# Case study: a small binder on a twin-arginine signal domain protein from Halarchaeum

The target is the twin-arginine translocation signal domain-containing protein from Halarchaeum.

Target sequence: MDRRTLLRGAGTVALAALAGCAGTESAESSLLVASEDFHFDDDGALVVTAVVSNVGDARHGATVVFAPEVNGELVERRIEVELGAHETRAVETTYGDVDEADVSSLELSVSLEDVR

Starting binder, 73 residues: GPEFDVEVENPDDWDVDIVSAERDDDYYRLKVRADPKKGAKDSELRVFLDGKERGTAELDPSFSNYAFIIPVQ

Every structure and every binding outcome below is a prediction drawn from a modelled interface; nothing here was measured.

## Round 1: phenylalanine for Tyr27, tyrosine for Phe63

This round put phenylalanine in place of Tyr27 and tyrosine in place of Phe63 in the starting design, which served as the baseline. Once both swaps were in the sequence, affinity was predicted to be far lower. Tyr27, on the binder's third strand, had packed against the target's Leu32 and Val55; phenylalanine kept only Val55. Phe63, in a binder loop, had rested on the target's Thr49, Val51 and Ala90, and tyrosine still did. The binder also shifted, and its Ala67 gained a backbone hydrogen bond to the target's Ser53. Tyrosine's extra hydroxyl may have suited the largely apolar patch under residue 63 poorly, though the swaps came as a pair and neither can be blamed alone. The baseline stood.

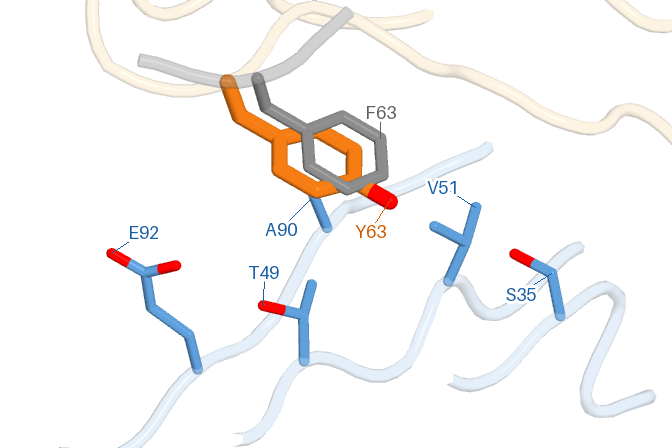
Tyrosine in place of the binder's Phe63, with the old side chain in gray, the new one in orange and target residues including Thr49, Val51 and Ala90 in blue. Only one of the repeated predictions is pictured each time, with dashes for its possible hydrogen bonds; the text counts only contacts that most of the models share.

## Round 2: serine for Thr56, methionine for Phe68

This round put serine in place of Thr56 and methionine in place of Phe68. Judged against the baseline, the variant's predicted hold on the target was firmer. Thr56, on the fifth strand, had paired backbone to backbone with the target's His86 and Thr88, and serine preserved that pairing. Residue 68, on the sixth strand, packed on the target's Thr88 before and after. The gains lay nearby, in a shifted pose: the binder's Ile69 now also packed on Ser53, and its Pro71 on His86. Methionine is more flexible than phenylalanine and may have settled more easily beside Thr88, but the effect belongs to the pair. This variant became the baseline.

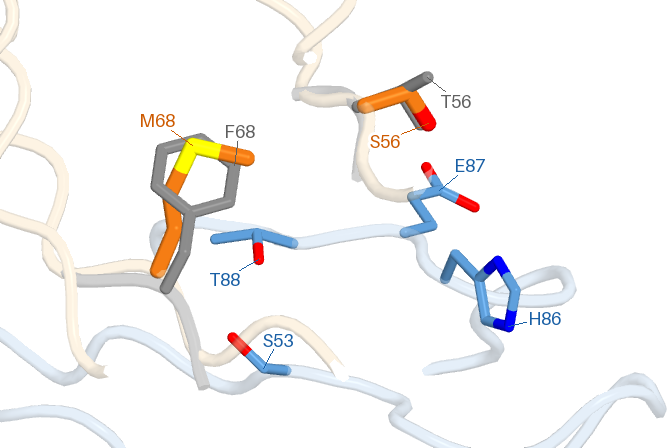
Serine in place of Thr56 and methionine in place of Phe68, near the target's Ser53, His86, Glu87 and Thr88.

## Round 3: histidine for Arg54, leucine for Ala67

This round put histidine in place of Arg54 and leucine in place of Ala67. The two swaps together were predicted to weaken binding severely. Arg54, on the fifth strand, had only grazed the target's His86, whereas histidine formed a backbone hydrogen bond to it. Leu67, on the sixth strand, still packed on the target's Ala34, as alanine had. The binder's Glu58 gained backbone pairing with Thr88 and a salt bridge with Arg89, but also came close to the like-charged Glu87. New contacts plainly did not guarantee a better prediction. Leucine is much bulkier than alanine, and crowding at position 67 is a plausible cause. The baseline was kept.

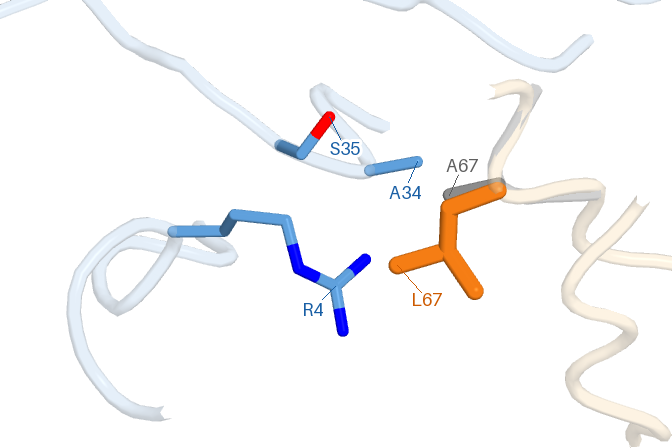
Leucine in place of the binder's Ala67, near the target's Arg4, Ala34 and Ser35.

## Round 4: leucine for Arg54, glutamine for Met68

This round put leucine in place of Arg54 and glutamine in place of Met68. Once they were in the sequence, affinity was predicted to be far lower. In the baseline, Arg54 skirted the target's His86 while Met68 packed on Thr88. The variant could not be placed reliably on the target, so its new contacts cannot be read. Glutamine is polar where methionine was apolar, which may have undercut the packing at position 68; the part played by leucine remains open. The baseline did not change.

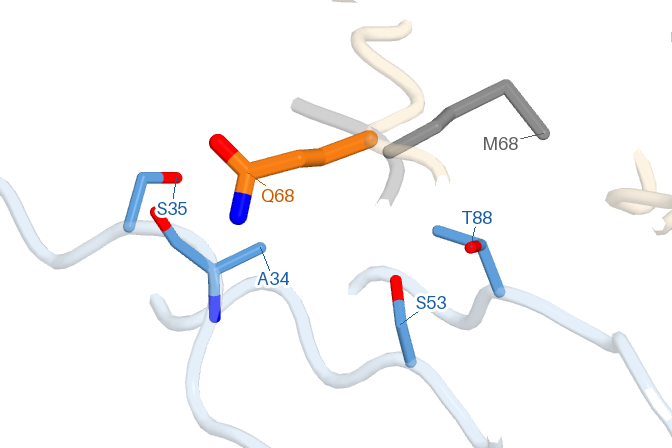
Glutamine in place of the binder's Met68, laid onto the earlier design's pose, near the target's Ala34, Ser35, Ser53 and Thr88.

## Round 5: arginine for Ser56, tyrosine for Pro71

This round put arginine in place of Ser56 and tyrosine in place of Pro71. Judged against the baseline, the variant's hold on the target was predicted to be much looser. Arg56 kept the backbone pairing with the target's His86 and Thr88, and its side chain added a hydrogen bond to the backbone of Ala85 and a salt bridge with Glu87, against which it also packed. At the far end of the sixth strand, Pro71 had packed on the target's Val55 and His86; tyrosine merely brushed Val55. The pose shifted as well. The loss of compact apolar packing at position 71 may have outweighed the new charge pairing. The earlier baseline remained.

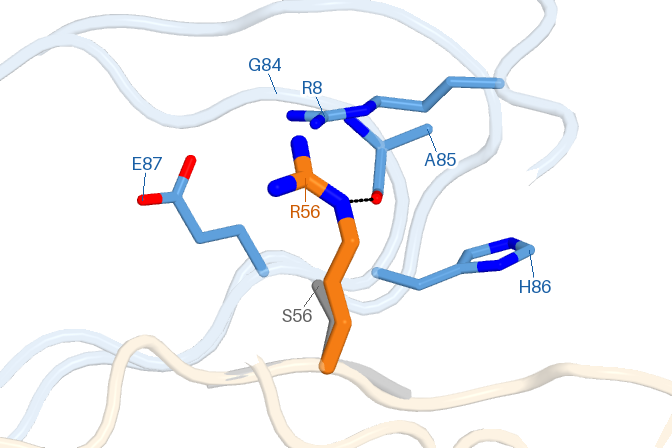
Arginine in place of the binder's Ser56, near the target's Arg8, Gly84, Ala85, His86 and Glu87.

## Round 6: methionine for Phe63, phenylalanine for Ile69

This round put methionine in place of Phe63 and phenylalanine in place of Ile69. The predicted effect on binding was to weaken it greatly. In the loop, Met63 held on to the target's Ala90 but lost Thr49 and Val51. On the sixth strand, Ile69 had packed on Leu32, Ala34, Ser53 and Val55 while its backbone bonded to Ser53. Phenylalanine kept that hydrogen bond and most of the packing, but not Val55, and the pose moved. A large aromatic ring may fit this site less well than isoleucine, though the change at 63 could also have contributed. The baseline carried on unchanged.

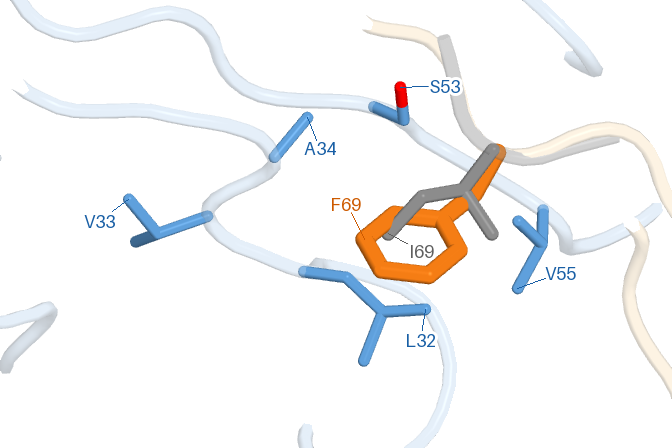
Phenylalanine in place of the binder's Ile69, near the target's Leu32, Val33, Ala34, Ser53 and Val55.

## Round 7: leucine for Ala57, glutamine for Ile69

This round put leucine in place of Ala57 and glutamine in place of Ile69. With both in the sequence, affinity was predicted to be far lower. Ala57, on the fifth strand, had packed on the target's Thr88, and Ile69 had covered Leu32, Ala34, Ser53 and Val55. No trustworthy placement emerged for the variant, so what replaced those contacts is unknown. A polar glutamine is a poor substitute for isoleucine among mostly apolar neighbours, which may explain much of the drop, but leucine at 57 was not tested separately. The baseline stayed.

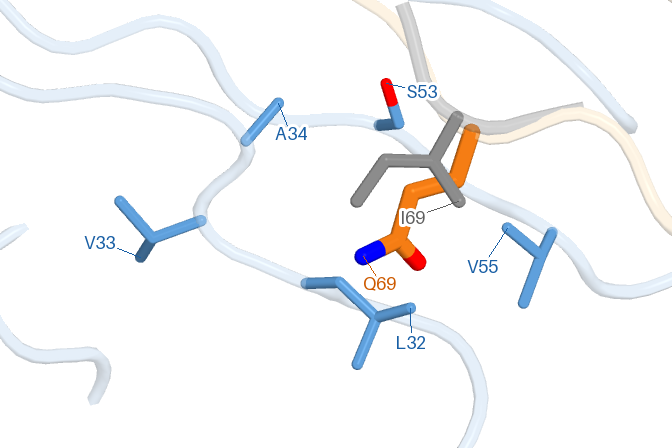
Glutamine in place of the binder's Ile69, laid onto the earlier design's pose, near the target's Leu32, Val33, Ala34, Ser53 and Val55.

## Round 8: alanine for Glu53, lysine for Arg54

This round put alanine in place of Glu53 and lysine in place of Arg54. Judged against the baseline, the variant's hold on the target was predicted to be looser. Both residues sit on the fifth strand, at the margin of the target's His86. Alanine lost even that light touch, while lysine kept it. Farther off, the binder's Pro71 no longer packed on Val55. That lost apolar contact may account for part of the decline, although the model does not show how the swaps caused it. The baseline was retained.

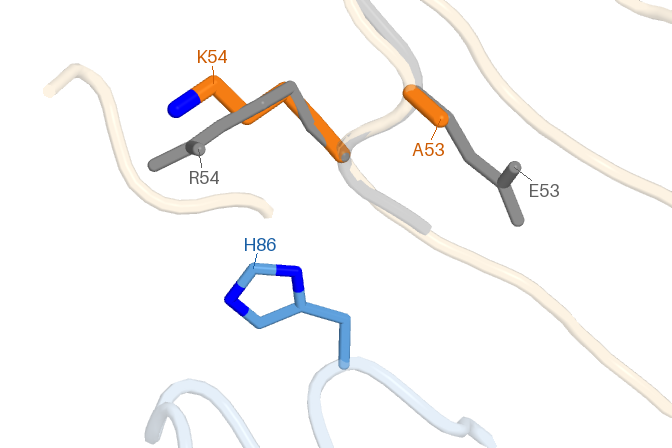
Lysine in place of Arg54 and alanine in place of Glu53, near the target's His86.

## Round 9: proline for Phe63, proline for Ala67

This round put proline in place of both Phe63 and Ala67. Binding was predicted to be left about as it was. Pro63 gave up the loop's packing on the target's Thr49, Val51 and Ala90. Pro67 moved from Ala34 to Ser35 and Val51. Elsewhere, the binder's Glu53 gained hydrogen bonds to His86, and its Tyr66 packed on Thr88. These new contacts may have offset the loss of the aromatic ring at 63. With no predicted gain, the baseline was left in place.

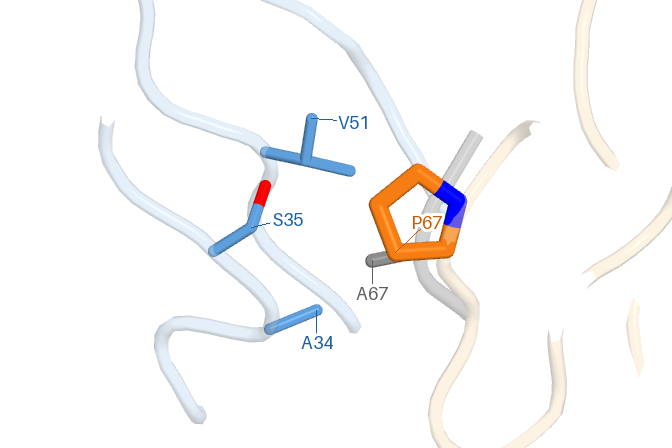
Proline in place of the binder's Ala67, near the target's Ala34, Ser35 and Val51.

## Round 10: leucine for Ala67, glutamine for Pro71

This round put leucine in place of Ala67 and glutamine in place of Pro71. Once they were in the sequence, affinity was predicted to be far lower. In the baseline, Ala67 packed on the target's Ala34, and Pro71 on Val55 and His86. The variant's position on the target was too uncertain to show what became of either contact. As in round 3, leucine's extra bulk at 67 is a reasonable suspect, but glutamine's polarity at 71 could matter too. The baseline held.

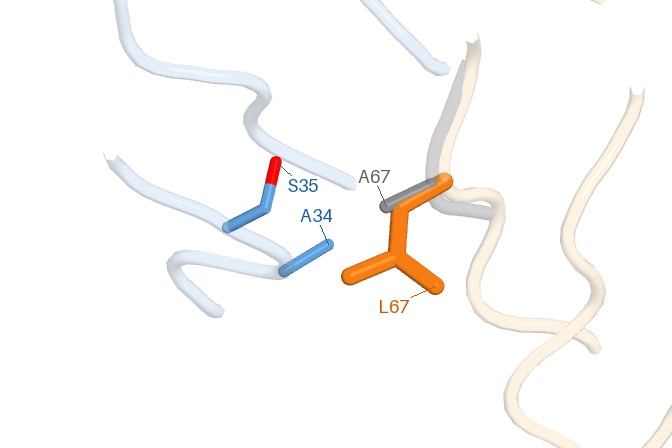
Leucine in place of the binder's Ala67, laid onto the earlier design's pose, near the target's Ala34 and Ser35.

## Round 11: alanine for Arg29, histidine for Ile69

This round put alanine in place of Arg29 and histidine in place of Ile69. Judged against the baseline, the variant's hold on the target was predicted to be much looser. Arg29, on the third strand, had barely met the target's Ala34, and alanine lost the touch altogether. His69 kept its backbone hydrogen bond to Ser53 and its packing on Leu32, Ala34 and Ser53, but not on Val55. The binder's Tyr27 lost Val55 too as the pose shifted. Histidine is more polar than isoleucine and probably less at home here. The baseline was not replaced.

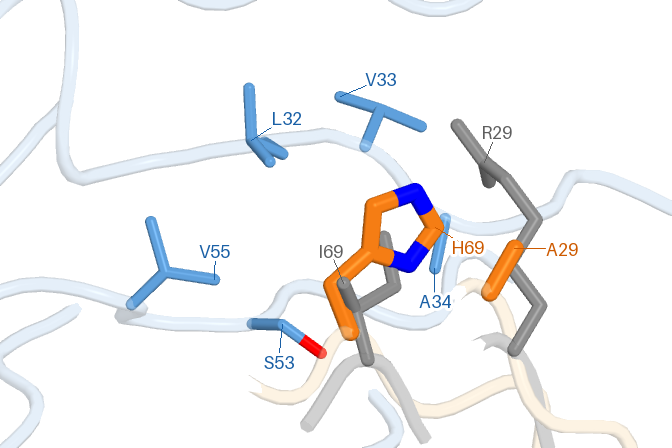
Histidine in place of Ile69 and alanine in place of Arg29, near the target's Leu32, Val33, Ala34, Ser53 and Val55.

## Round 12: glutamate for Arg23, isoleucine for Leu49

This round put glutamate in place of Arg23 and isoleucine in place of Leu49. The predicted effect on binding was to strengthen it. Residue 23 lies on the second strand and residue 49 on the fourth, and neither had a steady target contact before or after. The differences appeared on the fifth strand, after a shift in pose: the binder's Arg54 gained a backbone hydrogen bond to the target's His86, and Glu58 paired backbone to backbone with Thr88, despite lying near the like-charged Glu87. The added backbone bonds may have helped, but the contacts do not reveal how such distant swaps produced them. This variant became the baseline.

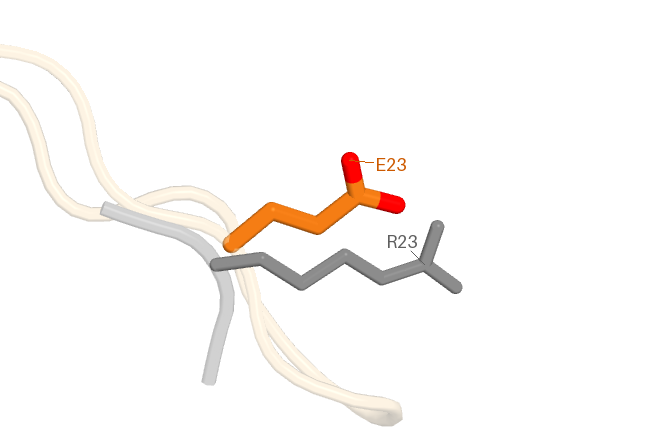
Glutamate in place of the binder's Arg23, with no target residue close enough to be drawn.

## Round 13: lysine for Glu44, leucine for Met68

This round put lysine in place of Glu44 and leucine in place of Met68. With both in the sequence, affinity was predicted to be essentially unchanged. Residue 44, on the fourth strand, stayed clear of the target despite its reversed charge. Leu68 packed on the target's Thr88 just as methionine had, though the pose moved. Both side chains are apolar and similar in size, which may be why one could stand in for the other. The baseline remained in force.

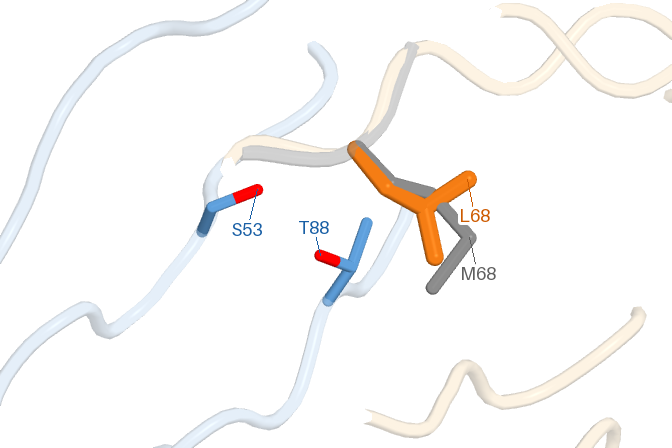
Leucine in place of the binder's Met68, near the target's Ser53 and Thr88.

## Round 14: proline for Ala67, asparagine for Gln73

This round put proline in place of Ala67 and asparagine in place of Gln73. Judged against the baseline, the variant's predicted hold on the target was neither firmer nor looser. Pro67 kept the packing on Ala34 and added Ser35 and Val51. In a shifted pose, the binder's Phe63 gave up Val51 for Val91 and Glu92. Residue 73, in the loop at the chain's end, made no steady contact either way. Proline is still fairly compact, which may be why position 67 accepted it. The baseline was unchanged.

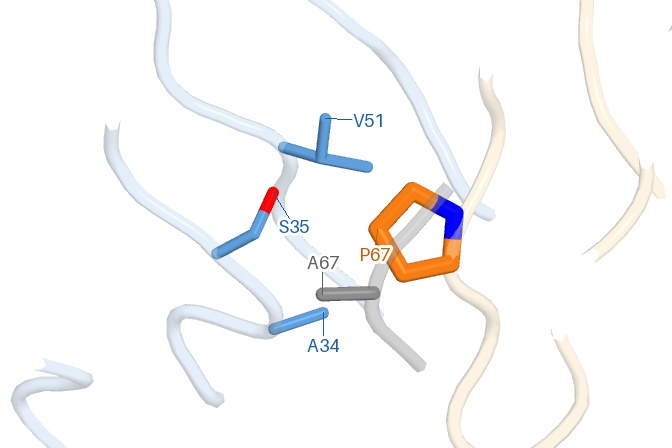
Proline in place of the binder's Ala67, near the target's Ala34, Ser35 and Val51.

## Round 15: threonine for Ser56, asparagine for Gln73

This round put threonine in place of Ser56 and asparagine in place of Gln73. Binding was predicted to stay much the same. Thr56 preserved the backbone pairing with the target's His86 and Thr88, and residue 73 remained out of contact, even though the pose shifted. Serine and threonine are both small and carry a hydroxyl, so their similar behaviour is unsurprising. The baseline, with serine, was kept.

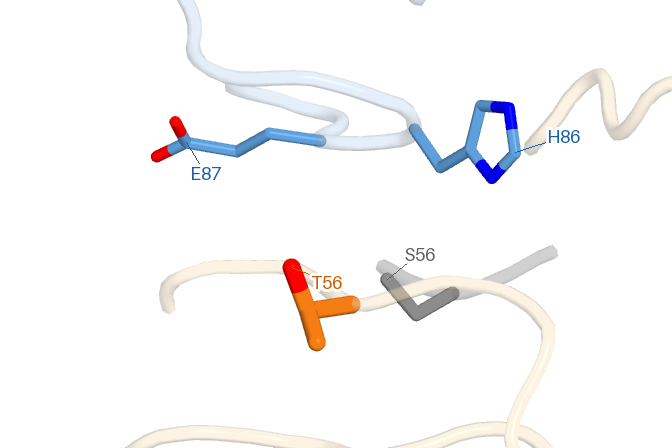
Threonine in place of the binder's Ser56, near the target's His86 and Glu87.

## Round 16: isoleucine for Val6, glutamate for Val19

This round put isoleucine in place of Val6 and glutamate in place of Val19. Once they were in the sequence, affinity was predicted to be about the same. Val6, on the first strand, had packed on the target's Thr5, and isoleucine lost that contact as the pose shifted. Residue 19, on the second strand, touched nothing on the target before or after. The contact with Thr5 may therefore contribute little. The baseline stood.

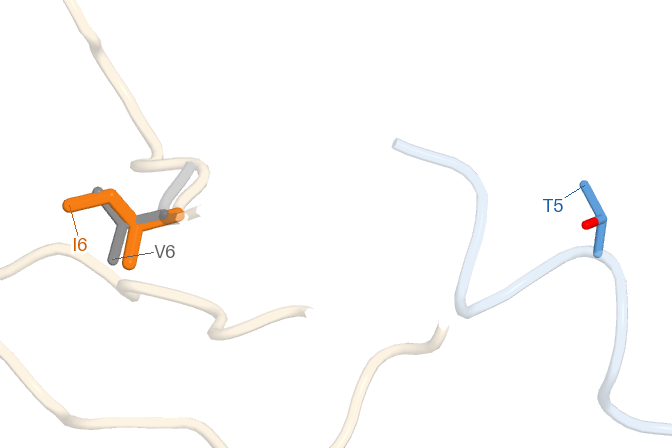
Isoleucine in place of the binder's Val6, near the target's Thr5.

## Round 17: glutamate for Phe48, methionine for Arg54

This round put glutamate in place of Phe48 and methionine in place of Arg54. Judged against the baseline, the variant's hold on the target was predicted to be no different. Residue 48, on the fourth strand, had no steady target contact in either version. Met54 kept the backbone hydrogen bond to His86, although the pose shifted. Since the backbone makes that bond, the loss of arginine's charge may have mattered little. The baseline was kept.

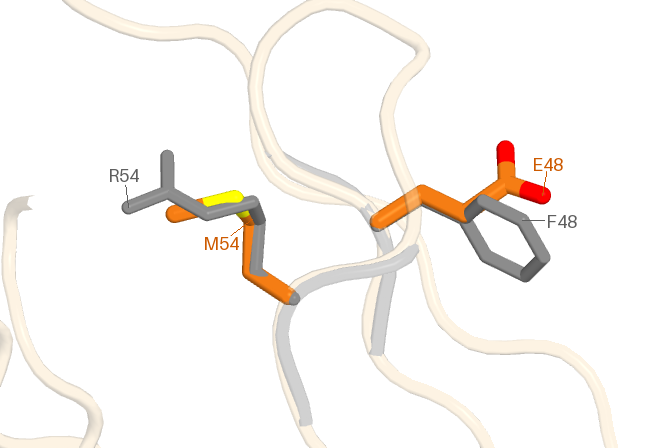
Methionine in place of Arg54 and glutamate in place of Phe48, with no target residue close enough to be drawn.

## Round 18: leucine for Val8, leucine for Tyr66

This round put leucine in place of both Val8 and Tyr66. The predicted effect on binding was to weaken it. Residue 8, on the first strand, made no steady contact before or after. Tyr66, on the sixth strand, had just touched the target's Ala90, while leucine packed on Val51 and Thr88. Yet in the shifted pose the binder's Glu58 lost its backbone pairing with Thr88, along with its closeness to Glu87. Losing that pairing may have cost more than the new packing returned. The baseline was retained.

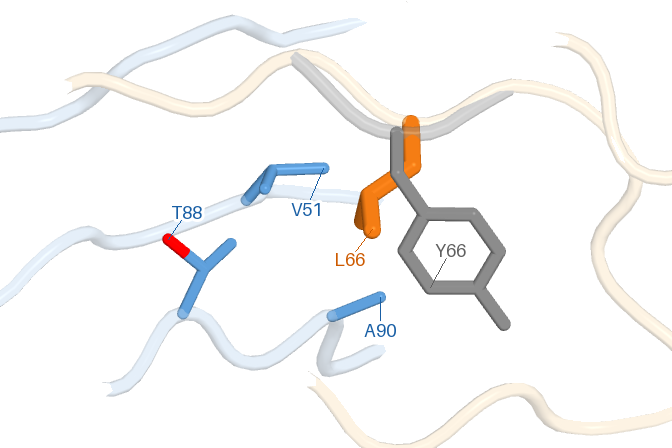
Leucine in place of the binder's Tyr66, near the target's Val51, Thr88 and Ala90.

## The final design

The best design overall was the baseline set in round 12. It carries serine at 56, methionine at 68, glutamate at 23 and isoleucine at 49, and its predicted binding was far stronger than that of the starting design.

Final binder: GPEFDVEVENPDDWDVDIVSAEEDDDYYRLKVRADPKKGAKDSELRVFIDGKERGSAELDPSFSNYAMIIPVQ

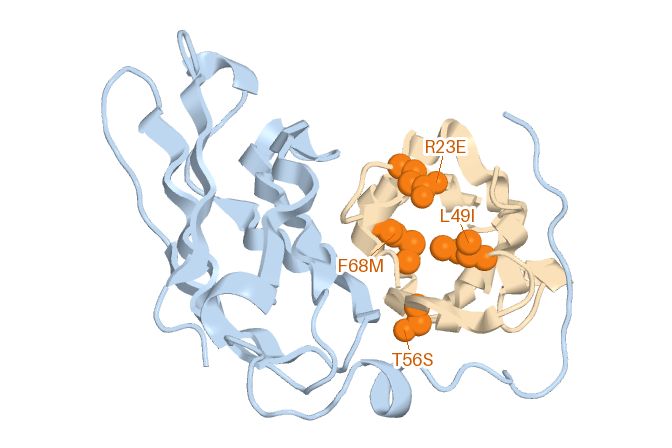
The whole final complex, with the target in pale blue, the binder in pale orange and the side chains that differ from the start shown as orange spheres.

## What this target wants from a binder

The predictions favor an apolar sixth strand. Isoleucine at 69 sits at its heart, covering the target's Leu32, Ala34, Ser53 and Val55; phenylalanine, glutamine and histidine each accompanied a steep predicted loss, though always with a second swap. Position 68 suits methionine or leucine against Thr88, and glutamine looks risky. Position 67 should stay compact: alanine and proline were tolerated, while leucine appeared in two poor variants. Proline at 71 is worth keeping, since both tyrosine and glutamine coincided with large losses.

On the fifth strand, backbone pairing with His86 and Thr88 matters more than decoration. Serine or threonine serves at 56, whereas arginine's salt bridge with Glu87 did not rescue its variant. At 54, methionine was acceptable once the backbone bond to His86 was in place. Small alanine at 57 is the safer choice, though its one replacement was tested alongside a change at 69.

Tyrosine at 27 and phenylalanine at 63 are sensible defaults, with less certainty at 63, where proline was tolerated in one pairing. What to avoid is polarity in the apolar patch, bulk at 67, and the assumption that extra contacts mean stronger binding. Residues away from the interface deserve attention too: the paired swaps at 23 and 49 improved the prediction without touching the target.